Shaping a minibinder for a Dyadobacter gamma-glutamylcyclotransferase

A tryptophan sits in a loop of the target, gamma-glutamylcyclotransferase from Dyadobacter, at a site rich in aromatic and acidic side chains. Facing it is a three-helix minibinder of 68 residues. All structures and binding effects described here are computed estimates, which only experiments could confirm.

Target sequence: MTSDAVFLFTYGTLMQGFSNPFAQRLHTLSTFEGKGSFPGTLYKIDWYPGAVYDTENQNRIYGEVYKIMVPEILFPELDEYEDVFEDEEKSLYMRKIIPVLMNNGVLIDCWTYIYNQDITNIEIIKSGDFRHANF

Starting binder: MISYRSIFREAMDLLREGKLSEEEIRRRARERFKEYMRSRGVDDPEFVEAMFRAMYDSAREQVDLLRR

Computed backbone of the complex, before any changes:
Amino acid sequence: MTSDAVFLFTYGTLMQGFSNPFAQRLHTLSTFEGKGSFPGTLYKIDWYPGAVYDTENQNRIYGEVYKIMVPEILFPELDEYEDVFEDEEKSLYMRKIIPVLMNNGVLIDCWTYIYNQDITNIEIIKSGDFRHANF
Amino acid sequence: MISYRSIFREAMDLLREGKLSEEEIRRRARERFKEYMRSRGVDDPEFVEAMFRAMYDSAREQVDLLRR
């Protein structure tokens, strides 16, 4: 069943309530499955955050899970928005499968844009929740 | 390299520096965005302007929220 379904976990500017064209495209071409989280650290990269996955981390990154109807159309567009380049070292993010714990307690393997550049001296979003990242 | 992220990161950096008016920052970002879209074969002026506004305003809003 899950082998036929494709999920995206988003924790940044692709979440509900963000008005950029790529968030709108995602929400048009998907269905909202619920909220979830995974262990790691969320960084304040710029006007957008970056997540680093770490199974040993006590901190969690909170976000939203979407079931993707047409991944062959949507993911190339989102990859461009997320600066996923052919040259991996230059890519801002890499799209990886991460086990996400849904708020209802179910684990779902989701595609997730994981930050792929240096995080030295970058400020942490302590809450792990970009929607509520007030300073 | 020119990308969606680099265009709006530069714009938000200039905004945070405070040396240029936001009108001038927006003008520069718009010109870079138009050039990028043309390089991708997208040249419809109404579509390009609408997309630019949506992306700029979204980034601008996040910069405001993160400064609070």

Each mutant is made from the parent, meaning the best design so far, and compared with it. Replacements are always in the binder, and they carry forward only when a mutant becomes the new parent.

Q: Does predicted binding get worse or better with F8Q, M51F and E61D?

A: Worse, most likely. In helix 1, Gln8 lies against target Trp47 as phenylalanine did. In helix 3, Phe51 reaches target Pro21 as well as Phe22, and Asp61 gains a hydrogen bond to target Ser19. Contacts also shift elsewhere, with binder Ser3 losing its hydrogen bond to target Asp83. These mixed changes do not identify a culprit.

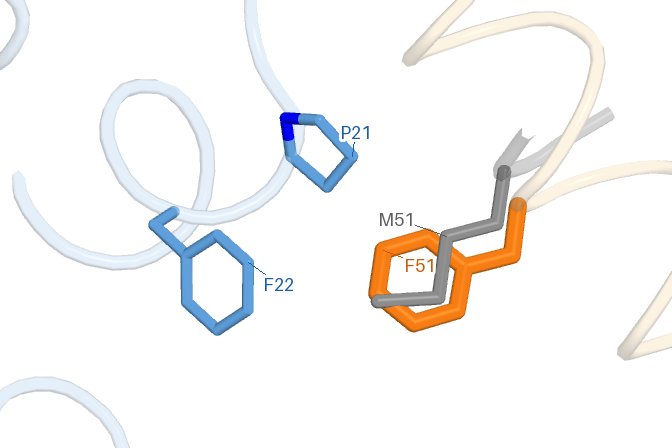
M51F beside target Pro21 and Phe22, with the old side chain gray, the new one orange and target residues blue. Dashes in these pictures mark polar contacts in a single prediction; the discussion ignores those that don't recur across predictions.

Q: Do F8L and L66I make the modelled association less stable?

A: Yes, far less stable, and the mutant cannot be placed reliably on the target. In the parent, Phe8 and Leu66 both touch target Trp47, from helices 1 and 3. Both replacements remain hydrophobic, which suggests that side-chain shape matters at one or both positions.

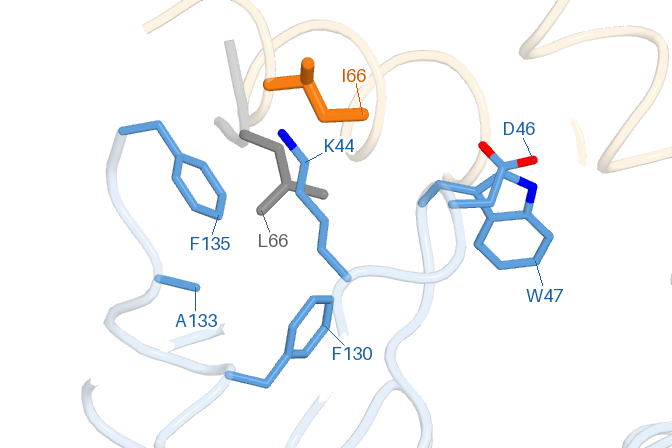
L66I overlaid on the parent's pose, near target Lys44, Trp47 and Phe130.

Q: Is M12Q predicted to weaken binding?

A: Yes, greatly, leaving no dependable binding arrangement. The parent's Met12, in helix 1, rests against target Trp47. Glutamine has a similar length but ends in a polar amide, so the likely loss is methionine's nonpolar contact with the indole ring.

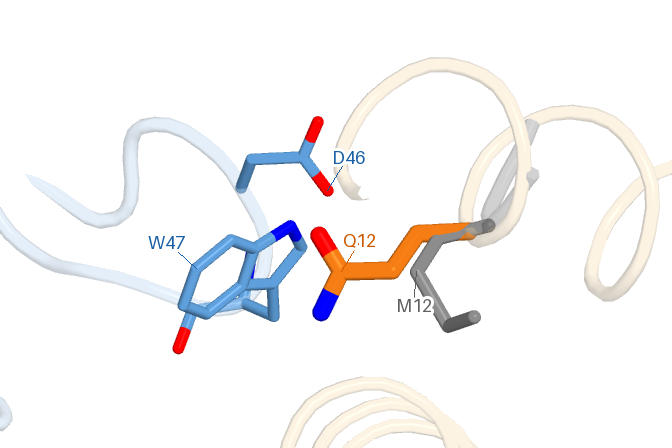
M12Q overlaid on the parent's pose, beside target Asp46 and Trp47.

Q: Could you tell me whether F8L, R9K and R40Q improve affinity?

A: No, predicted affinity drops sharply, and the binder's placement becomes uncertain. The replacements alter a ring contact with target Trp47 and the arginines that form salt bridges with target Asp46 and Glu80. F8L has now appeared in two large setbacks, which makes it a suspect, but neither isolates it.

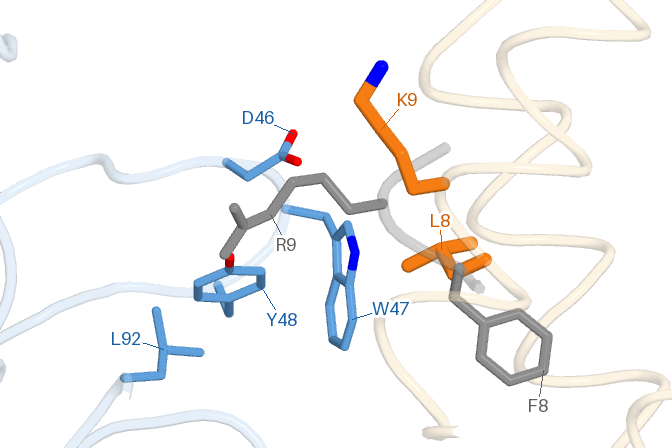
R9K and F8L near target Asp46, Trp47 and Tyr48.

Q: What is the verdict on M1R, R5L and R68Q: tighter, looser or the same?

A: Looser, by prediction. The parent's Arg5, in helix 1, forms a salt bridge with target Glu82 and a hydrogen bond to the backbone of target Tyr81. Leucine still touches the surrounding aromatics but can make neither polar link. That is a plausible cause, since contacts change little at the two replaced ends of the binder.

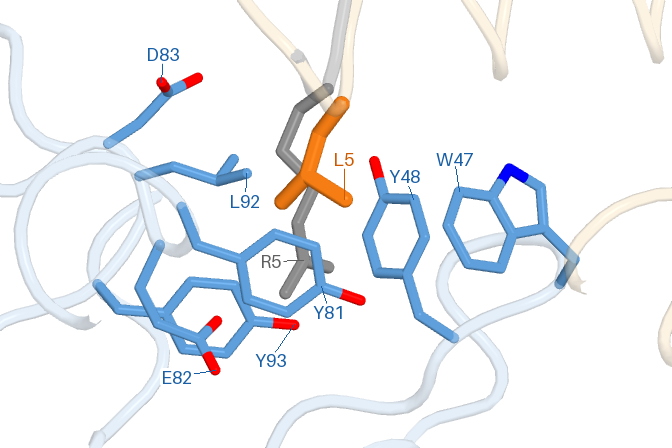
R5L among target Trp47, Tyr48, Tyr81 and Glu82.

Q: Is complex formation favoured or disfavoured by R9K, M37L and L65F?

A: Favoured in the model, so this mutant becomes the parent. Lys9 keeps the salt bridge to target Asp46 and exchanges a hydrogen bond to target Tyr48 for contact with Trp47. In helix 3, where leucine only grazed target Asn134, Phe65 hydrogen-bonds to it through the binder's backbone and meets target Phe135. Leu37, in helix 2, has no lasting target contact. The added aromatic contact may help, but the credit cannot be divided.

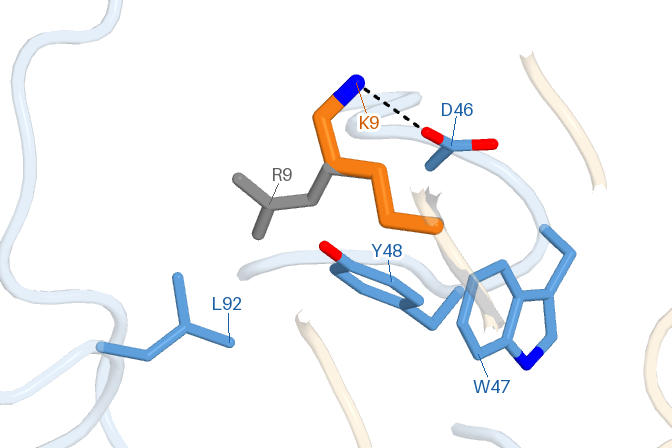
R9K beside target Asp46, Trp47 and Tyr48.

Q: Is binding expected to get worse or better with A59G and L66F?

A: Much worse, most likely. Without alanine's methyl group, Gly59 hardly reaches target Trp47, and binder Phe8 loses that contact too. Phe66 keeps leucine's neighbours but loses its backbone hydrogen bond to target Lys44. Glycine may both leave a gap and loosen helix 3, though the bulkier Phe66 could contribute.

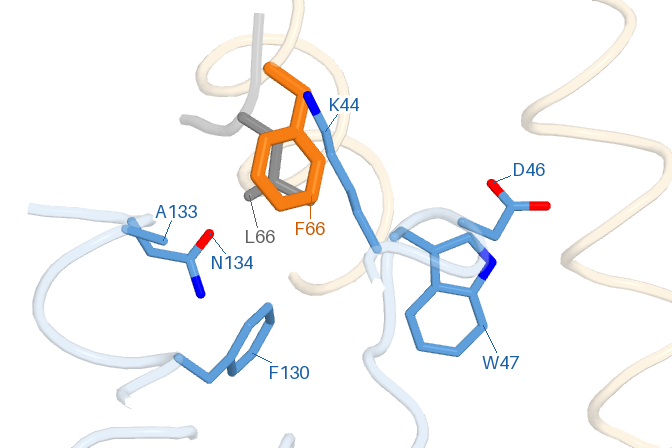
L66F near target Lys44, Trp47 and Phe130.

Q: Do R5K, D13E and L66S make the association less stable?

A: Yes, the computed association is less stable. Lys5 preserves arginine's links to target Tyr81 and Glu82, and Glu13 no longer sits close to the like charge of target Asp46. However, the small, polar Ser66 gives up leucine's contacts with target Trp47 and Phe130, and binder Lys9 loses its salt bridge. Those losses offer the likelier explanation.

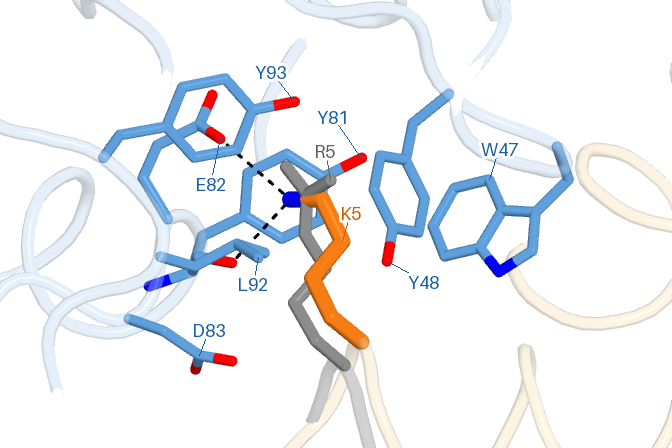
R5K among target Trp47, Tyr48, Tyr81 and Glu82.

Q: Does Y4R weaken predicted binding?

A: Yes, severely, and no trustworthy complex emerges. The parent's Tyr4, at the start of helix 1, lies against target Phe22 and Glu80. Arginine might seem a good partner for that glutamate, but the result suggests that the aromatic ring is worth more here than a positive charge.

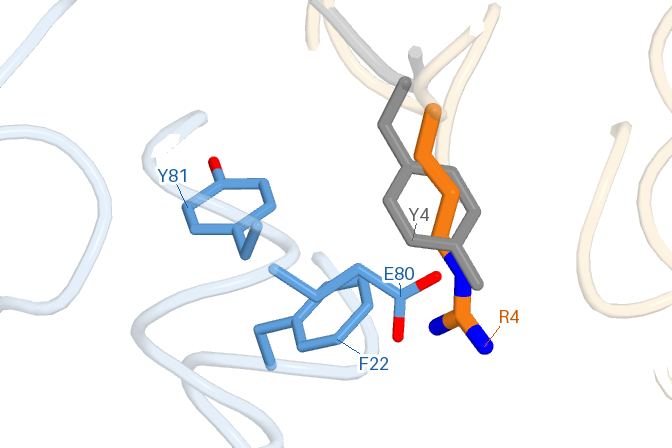
Y4R near target Phe22, Glu80 and Tyr81.

Q: Could you say whether F8Q alone improves affinity?

A: Yes, predicted affinity improves, and this mutant becomes the parent. Gln8 stays against target Trp47. Binder Tyr4 shifts from target Glu80 to Pro21 and Tyr81, and the backbone of binder Arg5 gains a hydrogen bond to target Trp47, while contacts with target Asp83 are lost. A flat amide may fit beside the indole while letting helix 1 settle differently. The first mutant's setback therefore probably reflects its other replacements or its different parent.

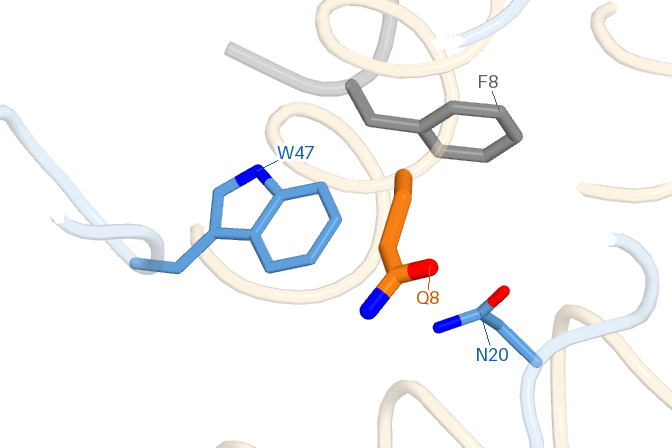
F8Q beside target Asn20 and Trp47.

Q: Give a verdict on S58G: tighter, looser or the same binding?

A: Far looser in the model. The parent's Ser58, in helix 3, touches target Asn20 and hydrogen-bonds to its backbone. Glycine has no hydroxyl and merely brushes target Ser19, while binder Tyr4 and Met51 both lose target Pro21. Serine appears to hold this edge in place, and glycine's flexibility may add to the cost.

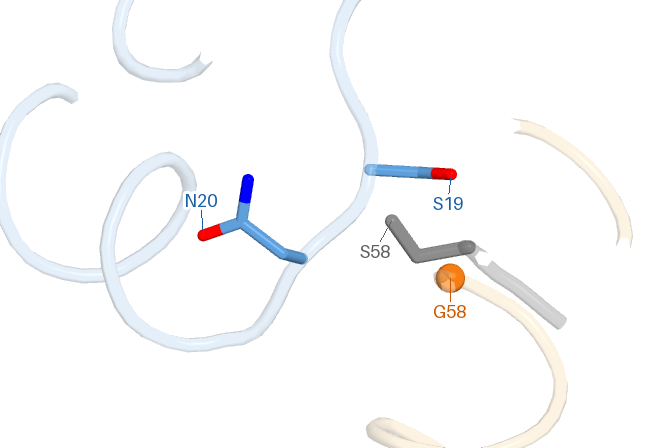
S58G beside target Ser19 and Asn20.

Q: Do Y4F, R5K and M51F favour or disfavour complex formation?

A: They are predicted to disfavour it. Phe4 keeps target Phe22 and Tyr81 but loses Pro21. Lys5 retains the salt bridge to target Glu82, without the hydrogen bonds to Trp47 and Tyr81. Phe51 touches the same residues as methionine. M51F has now featured in two setbacks, but the missing tyrosine hydroxyl or lost hydrogen bonds could also matter here.

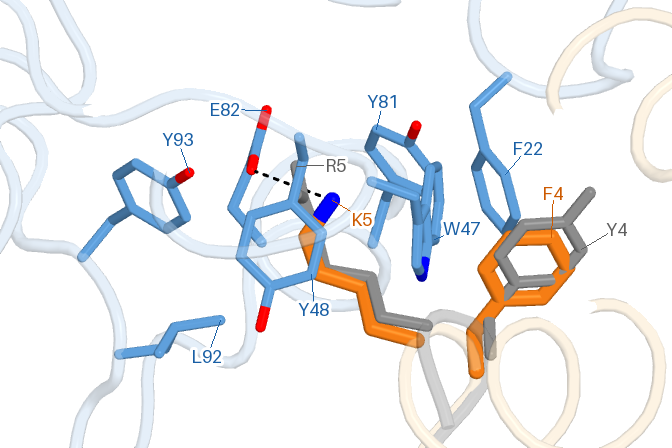
R5K and Y4F near target Phe22, Trp47, Tyr81 and Glu82.

Q: Does modelled binding get worse or better with S3R and Y36N?

A: Much worse, most likely, with no reliable placement of the binder. The parent's Ser3, in the opening loop, only skims target Asp83, whereas Tyr36 reaches from helix 2 to hydrogen-bond with target Glu80. Asparagine is probably too short to do the same, although a bulky Arg3 might also disturb the fit.

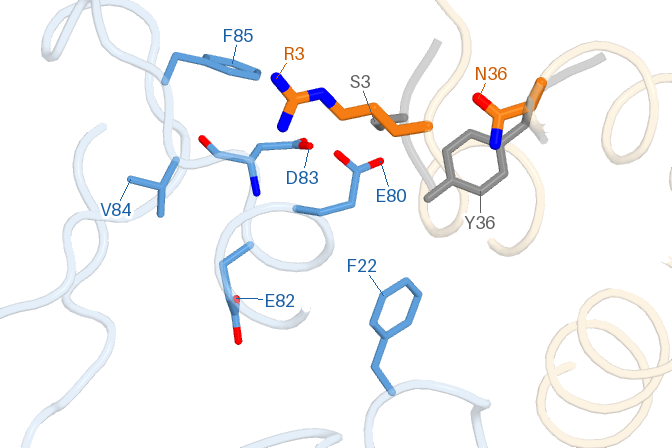
S3R and Y36N overlaid on the parent's pose, near target Glu80, Asp83 and Phe85.

Q: Do R5K and R16A make the association less stable?

A: No, it is predicted to become more stable, and both replacements carry forward. Lys5 keeps the salt bridge to target Glu82 and the hydrogen bonds to Trp47 and Tyr81, while touching target Leu92 in place of Tyr93. Binder position 16, in helix 1, has no steady target contact before or after. Such similar contacts do not explain the gain, but lysine is evidently acceptable at position 5 despite its earlier company.

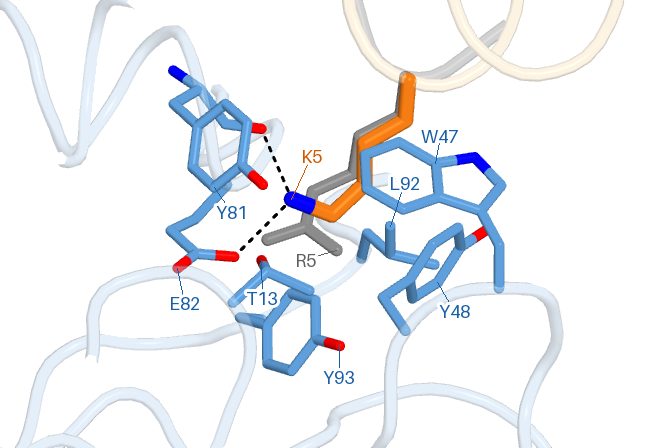
R5K among target Trp47, Tyr81, Glu82 and Leu92.

Q: Is F65M expected to weaken binding?

A: Yes, it is. The parent's Phe65 now nestles among target Phe18, Phe130, Arg131 and Phe135. Methionine holds none of these contacts, and the neighbouring binder residues Gln62 and Leu66 each lose an interaction with target Trp47. A broad, rigid ring seems to suit this aromatic patch better than a flexible chain.

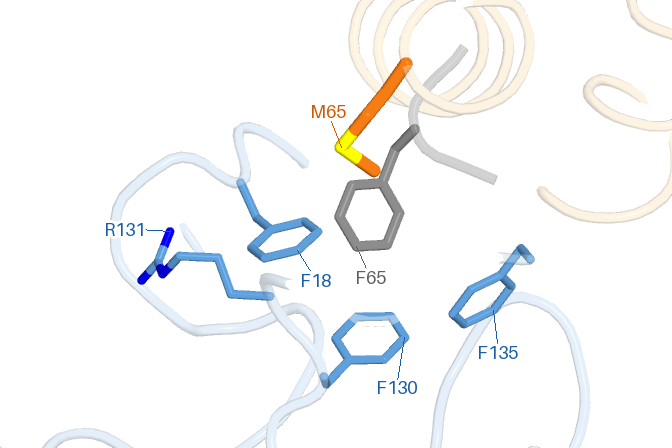
F65M near target Phe18, Phe130, Arg131 and Phe135.

Q: Would you tell me whether K9R and Q62L improve affinity?

A: No, computed affinity drops. Arg9 still pairs with target Asp46 but leaves Trp47. In helix 3, Leu62 remains against target Phe18 and Trp47, yet lacks the amide needed for glutamine's hydrogen bond to the Trp47 backbone. Binder Ser58 also loses its bond to target Asn20. Either replacement could be responsible.

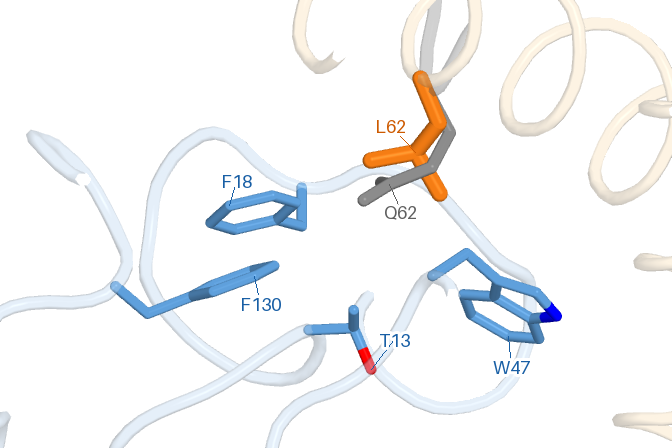
Q62L near target Phe18, Trp47 and Phe130.

Q: What is the verdict on Y4V, E61G and R68H: tighter, looser or the same?

A: Far looser by prediction, and the bound arrangement is unresolved. In the parent, Tyr4 touches target Pro21, Phe22 and Tyr81, Glu61 hydrogen-bonds to target Ser19, and Arg68 to the backbone of target Arg131. Removing the ring echoes Y4R, but glycine within helix 3 is another plausible cause.

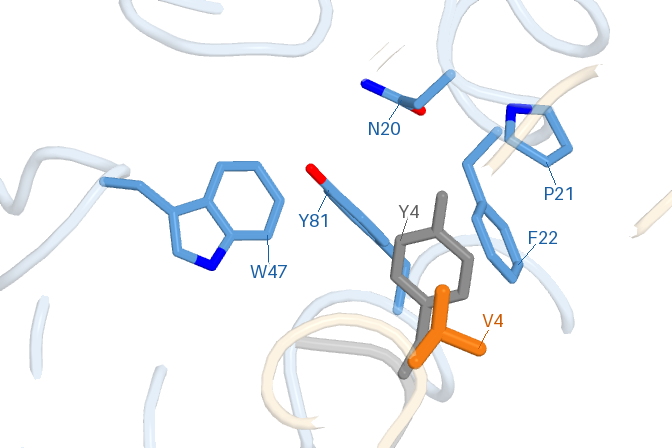
Y4V overlaid on the parent's pose, near target Pro21, Phe22 and Tyr81.

Q: Is complex formation favoured or disfavoured by R68L?

A: Neither; predicted formation is about the same, and the parent stays. Leucine drops the terminal arginine's hydrogen bond to target Arg131, and binder Ser58 loses its bond to target Asn20. The chain end apparently contributes little, and the large cost of S58G may involve more than a hydrogen bond.

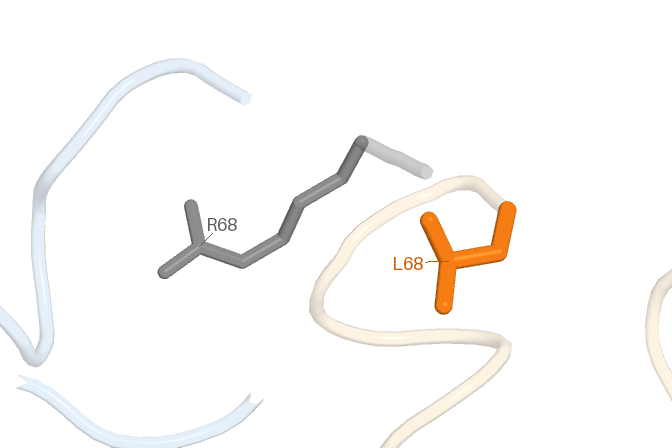
R68L with the parent overlaid on the mutant's pose and no target residue near enough to draw.

Q: Does predicted binding get worse or better with K9V and L66Y?

A: Worse, most likely. Tyr66 spreads across the patch around target Phe18 and Phe130 and hydrogen-bonds to the Phe130 backbone, but it leaves target Trp47. Val9 cannot form the salt bridge to target Asp46, and binder Lys5 also loses its hold on target Trp47. The new contacts seem not to repay these losses, though neither replacement is tested alone.

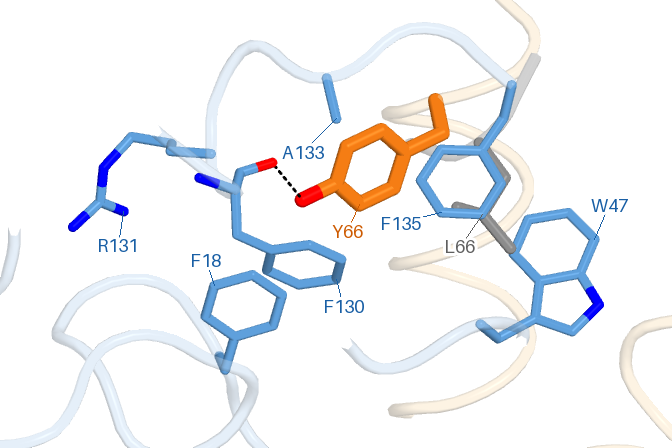
L66Y near target Phe18, Trp47, Phe130 and Phe135.

The best design carries R5K, F8Q, R9K, R16A, M37L and L65F. It is predicted to bind far better than the starting binder, and its interface is modelled with confidence.

Final binder: MISYKSIQKEAMDLLAEGKLSEEEIRRRARERFKEYLRSRGVDDPEFVEAMFRAMYDSAREQVDFLRR

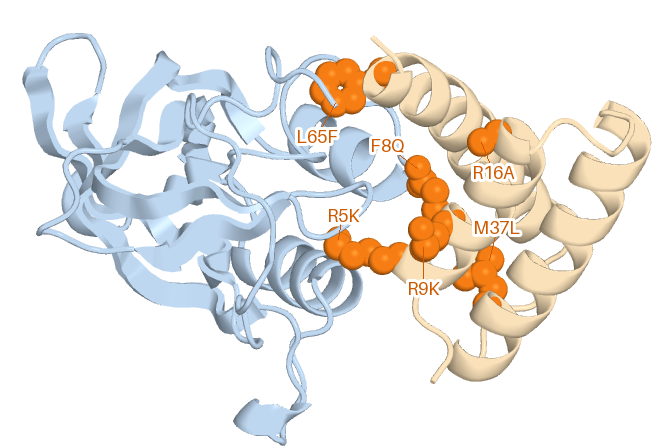
The final complex, with the target pale blue, the binder pale orange and side chains that differ from the start as orange spheres.

The predictions favour a binder that surrounds target Trp47 from helices 1 and 3, using Lys5, Gln8, Lys9, Met12, Gln62 and Leu66. Single replacements support glutamine over phenylalanine at position 8 but methionine over glutamine at 12, so hydrophobicity alone is a poor guide. Positive side chains at binder positions 5 and 9 suit target Glu82 and Asp46, while binder Tyr36 and Arg40 engage target Glu80.

Around that centre, the predictions favour tyrosine at binder position 4 against target Pro21, Phe22 and Tyr81, serine at 58 beside target Asn20, and phenylalanine at 65 in the target's aromatic patch. They argue against removing the rings at 4 and 65 or putting glycine at 58. With less certainty, because the evidence comes from combined replacements, they also discourage other glycines in helix 3, leucine at 8, phenylalanine at 51, replacing Leu66, and giving up the binder's salt bridges.